# Substitutions in a minibinder against a Ferrimonas sulfurtransferase

The target was a rhodanese-related sulfurtransferase from Ferrimonas, possibly one domain of the full protein.

Target sequence: MKTRVFLMLASVVLPTMVNATEAPRTPSKAELLAQLEAKYATKPEKISLREAHGIWQQGDALFFDVNTPELWEDGRVPGAVFFNVADWQALLPEDKEQLMVFYCANRMCLASDYAAEAVWEMGYTNIKLMPDGIYNWRRDGYPYENDEKLASKQNQ

Starting binder, 65 residues: NLTAKEFLEVLFELGEGGELFPIESYYIYKMAKENGFSDEEIKKEMKKYNPNFEEELKYFKPLVK

A model of the two together, with the target as the first chain:
Amino acid sequence: MKTRVFLMLASVVLPTMVNATEAPRTPSKAELLAQLEAKYATKPEKISLREAHGIWQQGDALFFDVNTPELWEDGRVPGAVFFNVADWQALLPEDKEQLMVFYCANRMCLASDYAAEAVWEMGYTNIKLMPDGIYNWRRDGYPYENDEKLASKQNQ
Amino acid sequence: NLTAKEFLEVLFELGEGGELFPIESYYIYKMAKENGFSDEEIKKEMKKYNPNFEEELKYFKPLVK
Repeated sequence: MKTRVFLMLASVVLPTMVNATEAPRTPSKAELLAQLEAKYATKPEKISLREAHGIWQQGDALFFDVNTPELWEDGRVPGAVFFNVADWQALLPEDKEQLMVFYCANRMCLASDYAAEAVWEMGYTNIKLMPDGIYNWRRDGYPYENDEKLASKQNQ
Repeated sequence: NLTAKEFLEVLFELGEGGELFPIESYYIYKMAKENGFSDEEIKKEMKKYNPNFEEELKYFKPLVK
């Protein structure tokens, strides 16, 4: 009778390393710049002054002014909400499909871009940027509101 | 690898400069947390860019995961 011999399994032990939790390493400069480029690629829709004015005339949008207190006091889109506050989340509507338009000073200002992206990341789906900002809005002759104009109305 | 100081310097070099708005400080805080920096490191280095950052941080912390 032939004795059956079972081959011993060759012990190829792949090291299964369960490392202790490691703090995430900080980035290189190149890695950080790549992260910034990727974030800018996902920015919400940019609209022209003409399109923004049409939206404003319909009366169904919230306009968020992302400017300094001084610029806000000097001139803003009529009915705009001042967004340059620490608790900006409290200004956001409950309806995440509410049309919202973010703007700041002009095309060199990125504060409204950051605001729009932050609000987008919170699940708001109907967001526009007006990159020309309040300076170009006023230069093109669109309606604006300020504290002086409001005070004059009160004295009428 | 960047220190917290160098990380913020890169971000401010790319910005327009000037005093930070709360929304800008939130964005920087969020990015720094995602890149492994502690709250203490961020608070220390943010003082020169935003003297109000520590007060604002109480509004930002619940928003960052």

The site on the target comprised a loop and helix running from Arg25 to Lys39, the segments Val66 to Pro69 and Phe83 to Gln89, and a mostly helical stretch from Met108 to Glu121.

All structures and binding changes were computed, and none was confirmed by measurement. Each round altered the best binder so far, called the parent, and was compared with it.

## Round 1: glutamate 24 to leucine

With glutamate 24 to leucine, the binder's predicted hold on the target loosened. Both side chains lay against the target's Tyr114 from the binder's second helix. Contacts elsewhere rearranged, with the binder's Tyr26 leaving the target's Ala118. The added hydrophobicity apparently did not make up for the lost carboxylate, and the parent stayed.

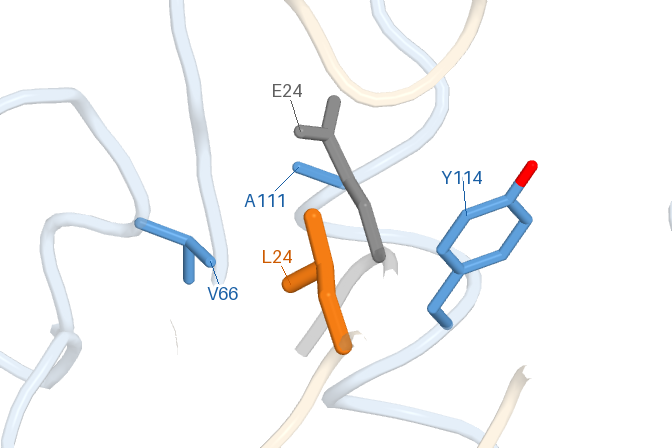
Glutamate 24 to leucine near the target's Val66, Ala111 and Tyr114, with the old side chain gray, the new one orange and target residues blue. These views use one predicted model apiece and draw its polar contacts as dashes; the discussion ignores those that don't recur across predictions.

## Round 2: glutamate 16 to alanine

As for glutamate 16 to alanine, the binder was expected to bind about as well as before. This loop glutamate only grazed the target's Met108 and Cys109, so alanine, which made no lasting contact, probably gave up little. The substitution was not kept.

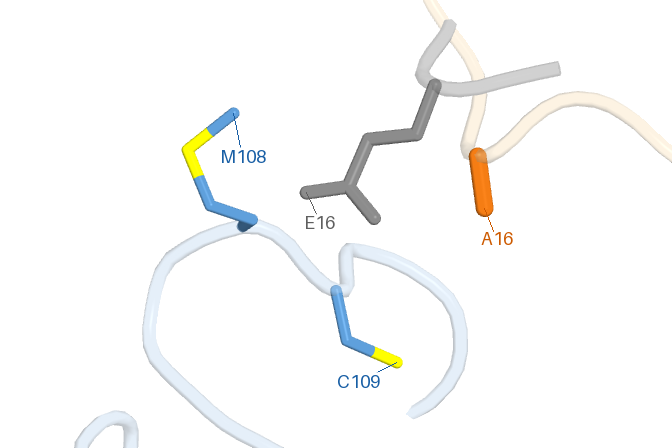
Glutamate 16 to alanine, with the target's Met108 and Cys109.

## Round 3: phenylalanine 7 to isoleucine, glutamate 24 to leucine

When phenylalanine 7 became isoleucine and glutamate 24 became leucine, the complex was predicted to form less readily. In the first helix, Ile7 retained the target's Leu32 but missed Pro27, and the binder's Leu2 lost its backbone hydrogen bonds. Leu24 still met the target's Tyr114 but had already fared worse alone, leaving the share of Ile7 uncertain. Both were dropped.

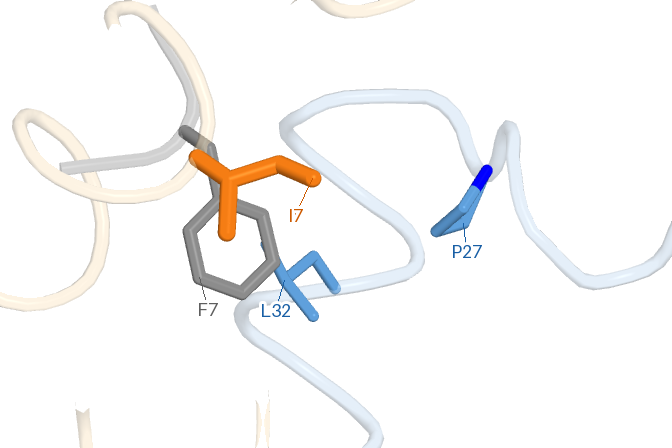
Phenylalanine 7 to isoleucine, with the target's Pro27 and Leu32.

## Round 4: phenylalanine 21 to tryptophan

The phenylalanine 21 to tryptophan variant was judged better than the parent in predicted binding. From its loop, phenylalanine had touched the target's Val66, Asn67, Thr68, Asn84 and Ala111, whereas the larger indole rested on Thr68 and Pro69. The binder's Ile23 now reached the target's Val66 and Asn84, hydrogen bonding to the latter through its backbone. The gain may have come from this closer seating and from the affinity of aromatic rings for proline. This variant became the parent.

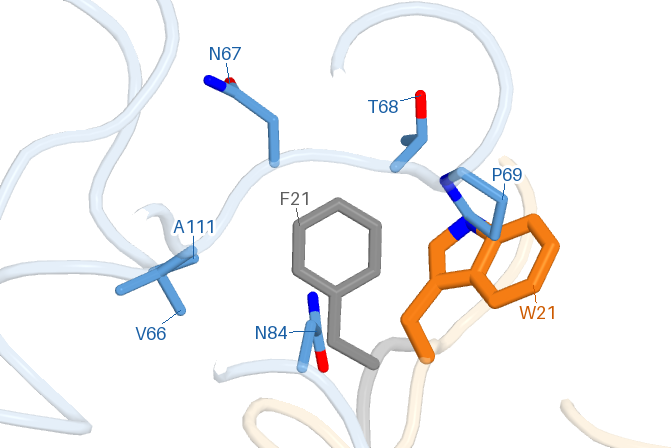
Phenylalanine 21 to tryptophan, with the target's Val66, Thr68, Pro69 and Asn84.

## Round 5: lysine 5 to glutamate, valine 10 to isoleucine

The model suggested that lysine 5 to glutamate, together with valine 10 to isoleucine, enhanced recognition of the target. Both sat in the first helix. Position 5 stayed clear of the target, while Ile10, like valine, lay against its Lys29 and Leu32. Fuller packing or the charge reversal could have helped, but neither was tested alone. Both were carried forward.

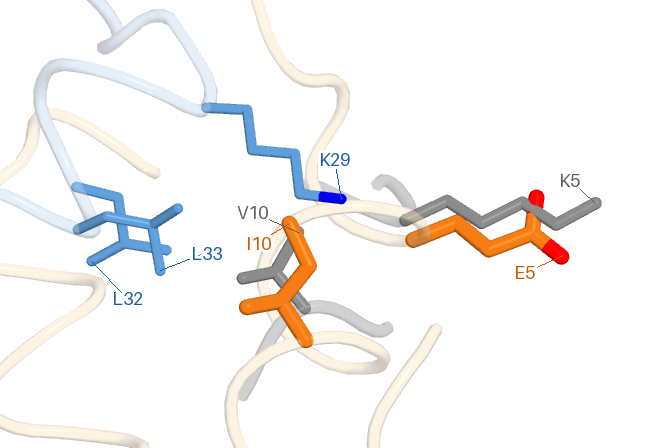
Valine 10 to isoleucine and lysine 5 to glutamate, with the target's Lys29, Leu32 and Leu33.

## Round 6: isoleucine 23 to valine

The predicted effect of isoleucine 23 to valine on affinity was strongly detrimental. From the second helix, isoleucine had contacted the target's Val66, Phe83, Asn84, Trp88, Tyr114 and Ala115. Valine, one carbon smaller, kept only Phe83, Trp88 and Ala115 and lost the backbone hydrogen bond to Asn84. It probably underfilled this largely hydrophobic pocket, and was discarded.

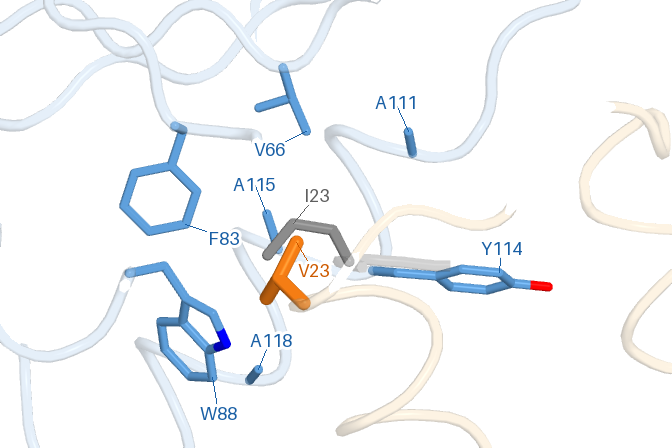
Isoleucine 23 to valine, with the target's Val66, Phe83, Trp88, Tyr114 and Ala115.

## Round 7: isoleucine 23 to phenylalanine, leucine 63 to phenylalanine

With isoleucine 23 and leucine 63 both changed to phenylalanine, the modelled hold loosened greatly. Phe23 reached the target's Ala118 but lost Val66 and Asn84, including the hydrogen bond. In the fourth helix, Phe63 touched the target's Trp88 as leucine had. A poorly fitting ring at 23 seemed the likelier cause, though the pairing left this unproven. Neither was retained.

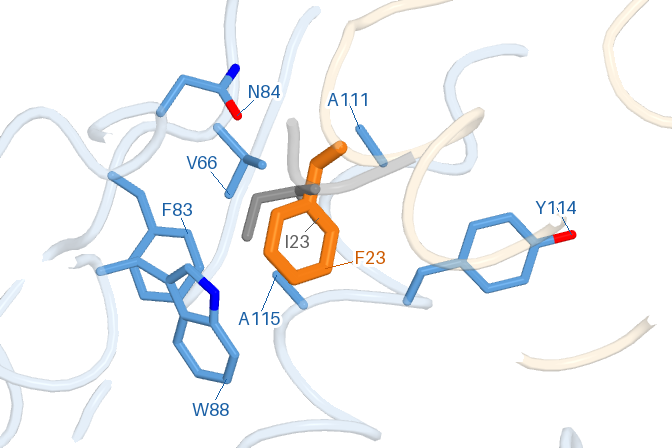
Isoleucine 23 to phenylalanine, with the target's Val66, Phe83, Asn84 and Trp88.

## Round 8: tyrosine 59 to phenylalanine

After tyrosine 59 to phenylalanine, predicted binding ended up about where it had been. Either ring, projecting from the fourth helix, covered the target's Ala86 and Asp87, which suggested that the hydroxyl mattered little. The parent kept its tyrosine.

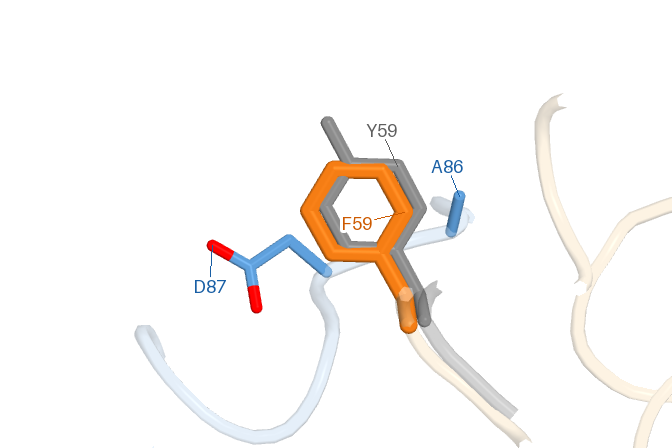
Tyrosine 59 to phenylalanine, with the target's Ala86 and Asp87.

## Round 9: isoleucine 23 to histidine

When isoleucine 23 became histidine, the complex was expected to form far less readily. Histidine kept much of the pocket and hydrogen bonded to the target's Asn84, but the backbone bond and the Tyr114 contact disappeared. The binder also shifted, and its Glu24 lost a hydrogen bond to the same asparagine. A flat, polar ring probably suited these hydrophobic walls poorly. Isoleucine stayed.

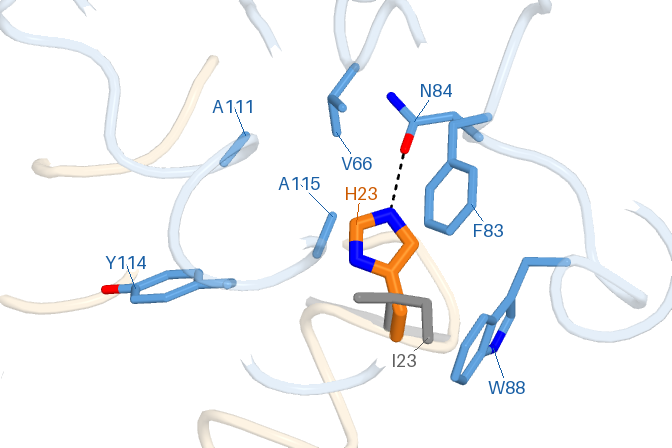
Isoleucine 23 to histidine, with the old binder laid onto the new pose, near the target's Phe83, Asn84 and Trp88.

## Round 10: proline 22 to phenylalanine

The proline 22 to phenylalanine variant was judged far worse in computed binding. Both residues, early in the second helix, touched the target's Asn84, Val85 and Ala86, but the binder's neighbouring Ile23 lost the target's Val66 and Asn84. Proline's compact, rigid ring may have been what let its neighbour settle in. The parent stood.

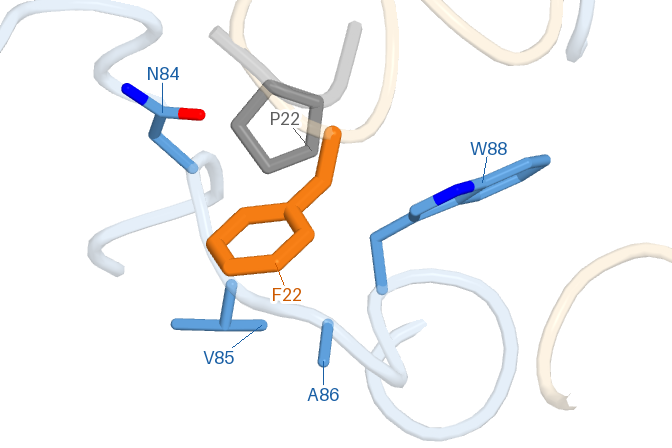
Proline 22 to phenylalanine, with the target's Asn84, Val85, Ala86 and Trp88.

## Round 11: lysine 30 to isoleucine

The model indicated that lysine 30 to isoleucine severely hindered recognition. This second-helix lysine had formed a salt bridge with the target's Glu121, despite the like charge of the target's Lys39 nearby. Isoleucine engaged neither, and the binder's Trp21 and Ile23 also lost contacts. The attraction seemingly outweighed the repulsion, and lysine was retained.

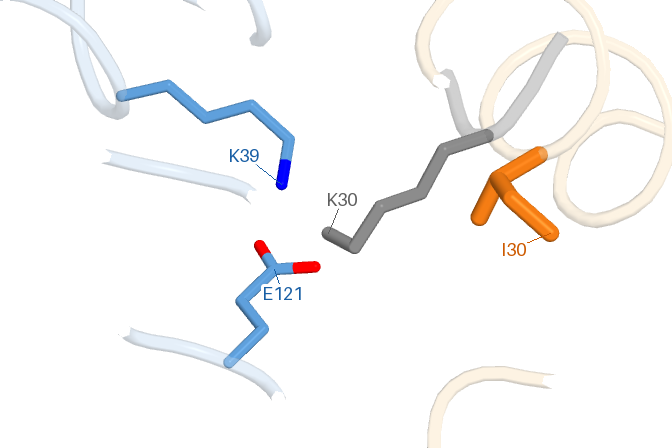
Lysine 30 to isoleucine, with the target's Lys39 and Glu121.

## Round 12: lysine 30 to leucine, tyrosine 59 to arginine

The expected effect on affinity of lysine 30 to leucine with tyrosine 59 to arginine was very unfavorable. Leu30 could not form the salt bridge to the target's Glu121. Arg59 only brushed the target's Ala86 and Gln89, where tyrosine had covered Ala86 and Asp87. Either loss could have contributed, and both substitutions were dropped.

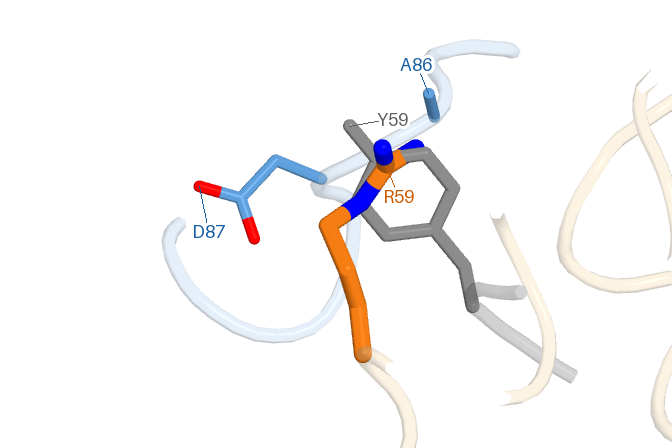
Tyrosine 59 to arginine, with the target's Ala86 and Asp87.

## Round 13: isoleucine 23 to leucine

With isoleucine 23 to leucine, the predicted hold loosened, though less than with the earlier replacements here. Leucine preserved the backbone hydrogen bond to the target's Asn84 and every pocket contact except Tyr114, while the binder's Tyr26 left the target's Ala118. Since the two side chains are isomers, branching appeared to matter as well as size. The parent was unchanged.

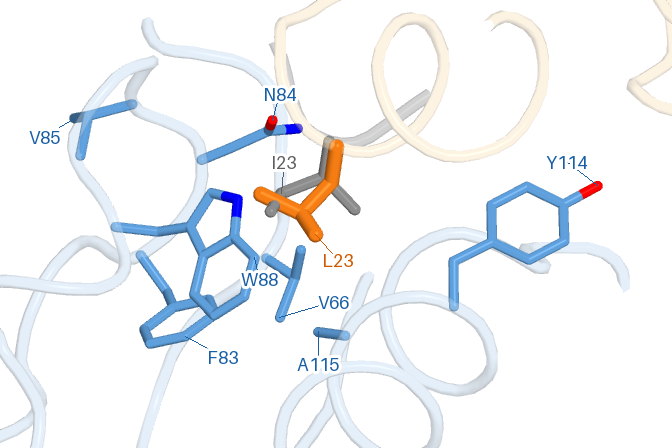
Isoleucine 23 to leucine, with the target's Val66, Phe83, Asn84, Trp88 and Tyr114.

## Round 14: phenylalanine 37 to asparagine

As for phenylalanine 37 to asparagine, the binder was predicted to bind much worse. The loop phenylalanine had rested on the target's Thr26 and Pro27, and the small, polar asparagine held neither. The binder shifted, and its Asn1 and Leu2 lost hydrogen bonds to that same target loop. The ring had probably steadied this end of the interface, and it was kept.

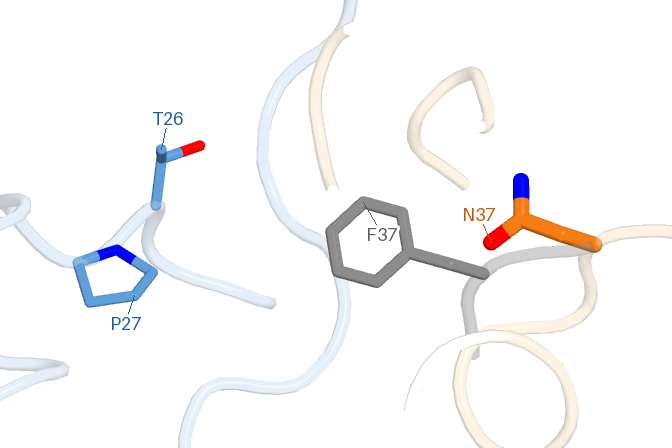
Phenylalanine 37 to asparagine, with the target's Thr26 and Pro27.

## Round 15: leucine 2 to alanine

When leucine 2 became alanine, the modelled complex formed less readily. Near the binder's N-terminus, leucine had lain along the target's Ser28, Lys29 and Leu32, with backbone hydrogen bonds to Thr26 and Pro27. Alanine engaged only Thr26, so the longer side chain likely helped hold the backbone in place. The variant was set aside.

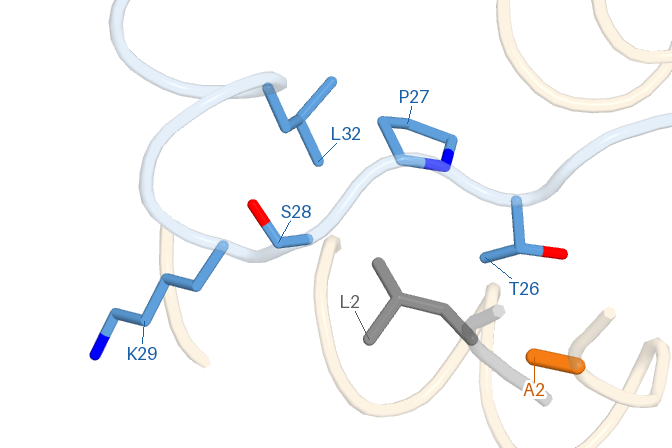
Leucine 2 to alanine, with the target's Thr26, Pro27, Ser28, Lys29 and Leu32.

## Round 16: tyrosine 59 to isoleucine

The tyrosine 59 to isoleucine variant was judged far worse in predicted binding. Isoleucine touched the target's Ala86 but not Asp87, and the binder's Ile23 lost part of its pocket. Given that phenylalanine had been tolerated, the position seemed to need a flat aromatic face, beyond mere hydrophobicity. Tyrosine remained.

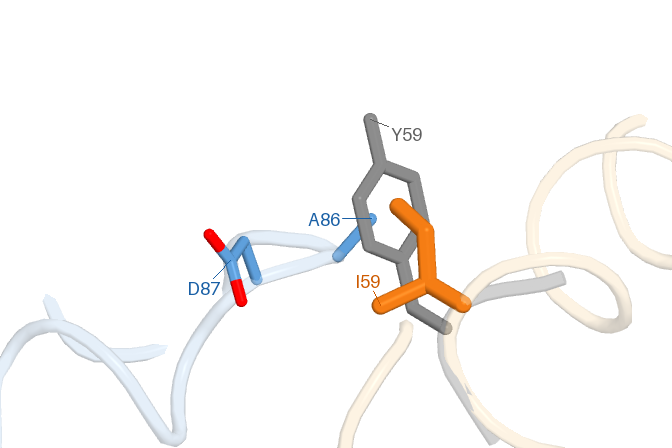
Tyrosine 59 to isoleucine, with the target's Ala86 and Asp87.

## Round 17: isoleucine 28 to phenylalanine

The model suggested that isoleucine 28 to phenylalanine improved recognition. In the second helix, isoleucine had made no lasting target contact, and phenylalanine only grazed the target's Tyr114. The binder's adjacent Tyr27, however, regained packing and a hydrogen bond with the target's Glu117. The benefit may therefore have been indirect. This variant became the parent.

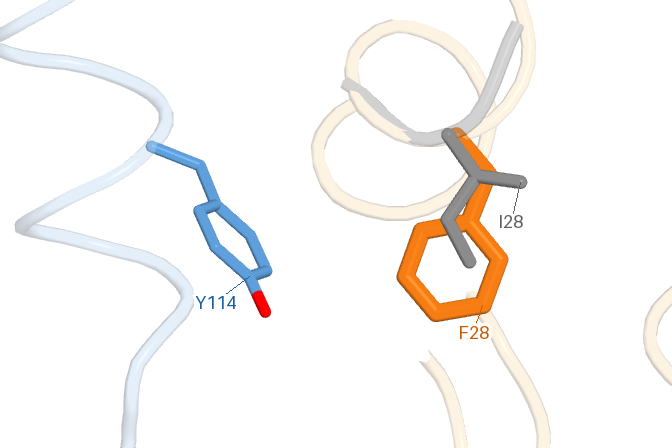
Isoleucine 28 to phenylalanine, with the target's Tyr114.

## Round 18: glutamate 24 to tyrosine

The computed effect of glutamate 24 to tyrosine on affinity was strongly detrimental. Both residues touched the target's Ala111 and Tyr114, but glutamate's hydrogen bond to Asn84 gave way to one with the Ala111 backbone. The binder's Trp21 also left the target's Pro69. As with leucine earlier, a less polar, uncharged side chain seemed a poor substitute, and it was not adopted.

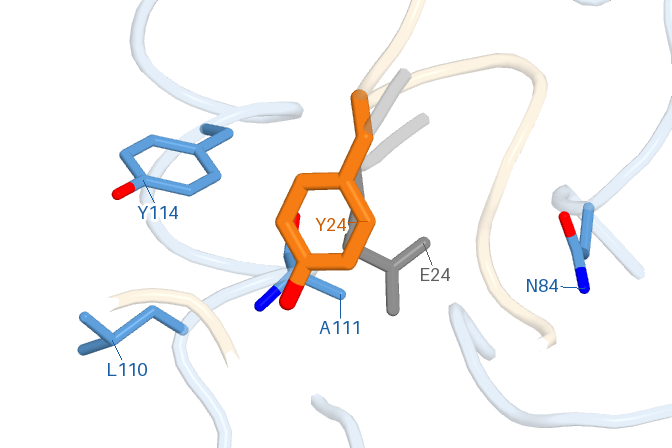
Glutamate 24 to tyrosine, with the target's Asn84, Ala111 and Tyr114.

## The final design

The best binder came from round 17 and carried lysine 5 to glutamate, valine 10 to isoleucine, phenylalanine 21 to tryptophan and isoleucine 28 to phenylalanine. It was predicted to bind far better than the starting design, with a confidently modelled interface.

Final sequence: NLTAEEFLEILFELGEGGELWPIESYYFYKMAKENGFSDEEIKKEMKKYNPNFEEELKYFKPLVK

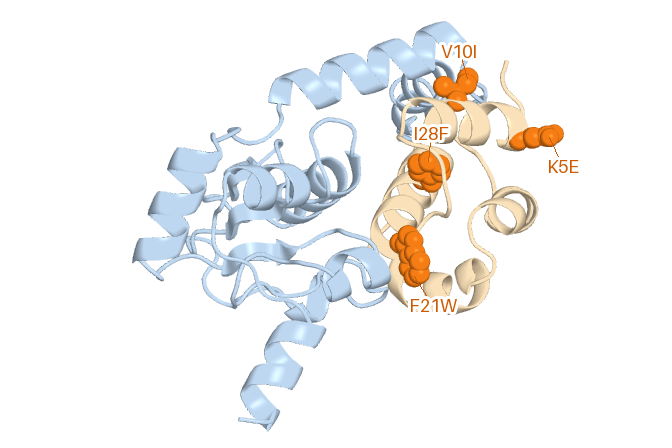
The final complex, with the target pale blue, the binder pale orange and side chains that differ from the start as orange spheres.

## What the target wanted from a binder

At the centre, the predictions favored isoleucine at binder position 23, filling the pocket lined by the target's Val66, Phe83, Trp88, Tyr114 and Ala115. Beside it they favored the binder's Pro22 and Trp21, the latter on the target's Thr68 and Pro69. Many weaker variants lost Ile23 contacts even when the substitution lay elsewhere.

Around this core, they favored the binder's Glu24 near the target's Asn84, its Lys30 opposite the target's Glu121, and an aromatic ring at 59 over the target's Ala86 and Asp87. The binder's Leu2 and Phe37 appeared to secure the target's Thr26 to Leu32 stretch. Its Phe28 helped, perhaps indirectly, while Glu5 and Ile10 were supported only as a pair.

The predictions argued against changing the size, branching or polarity of binder residue 23, adding bulk at 22, trimming 2 or 37, putting an aliphatic side chain at 59, and trading the charges at 24 and 30 for hydrophobic surface.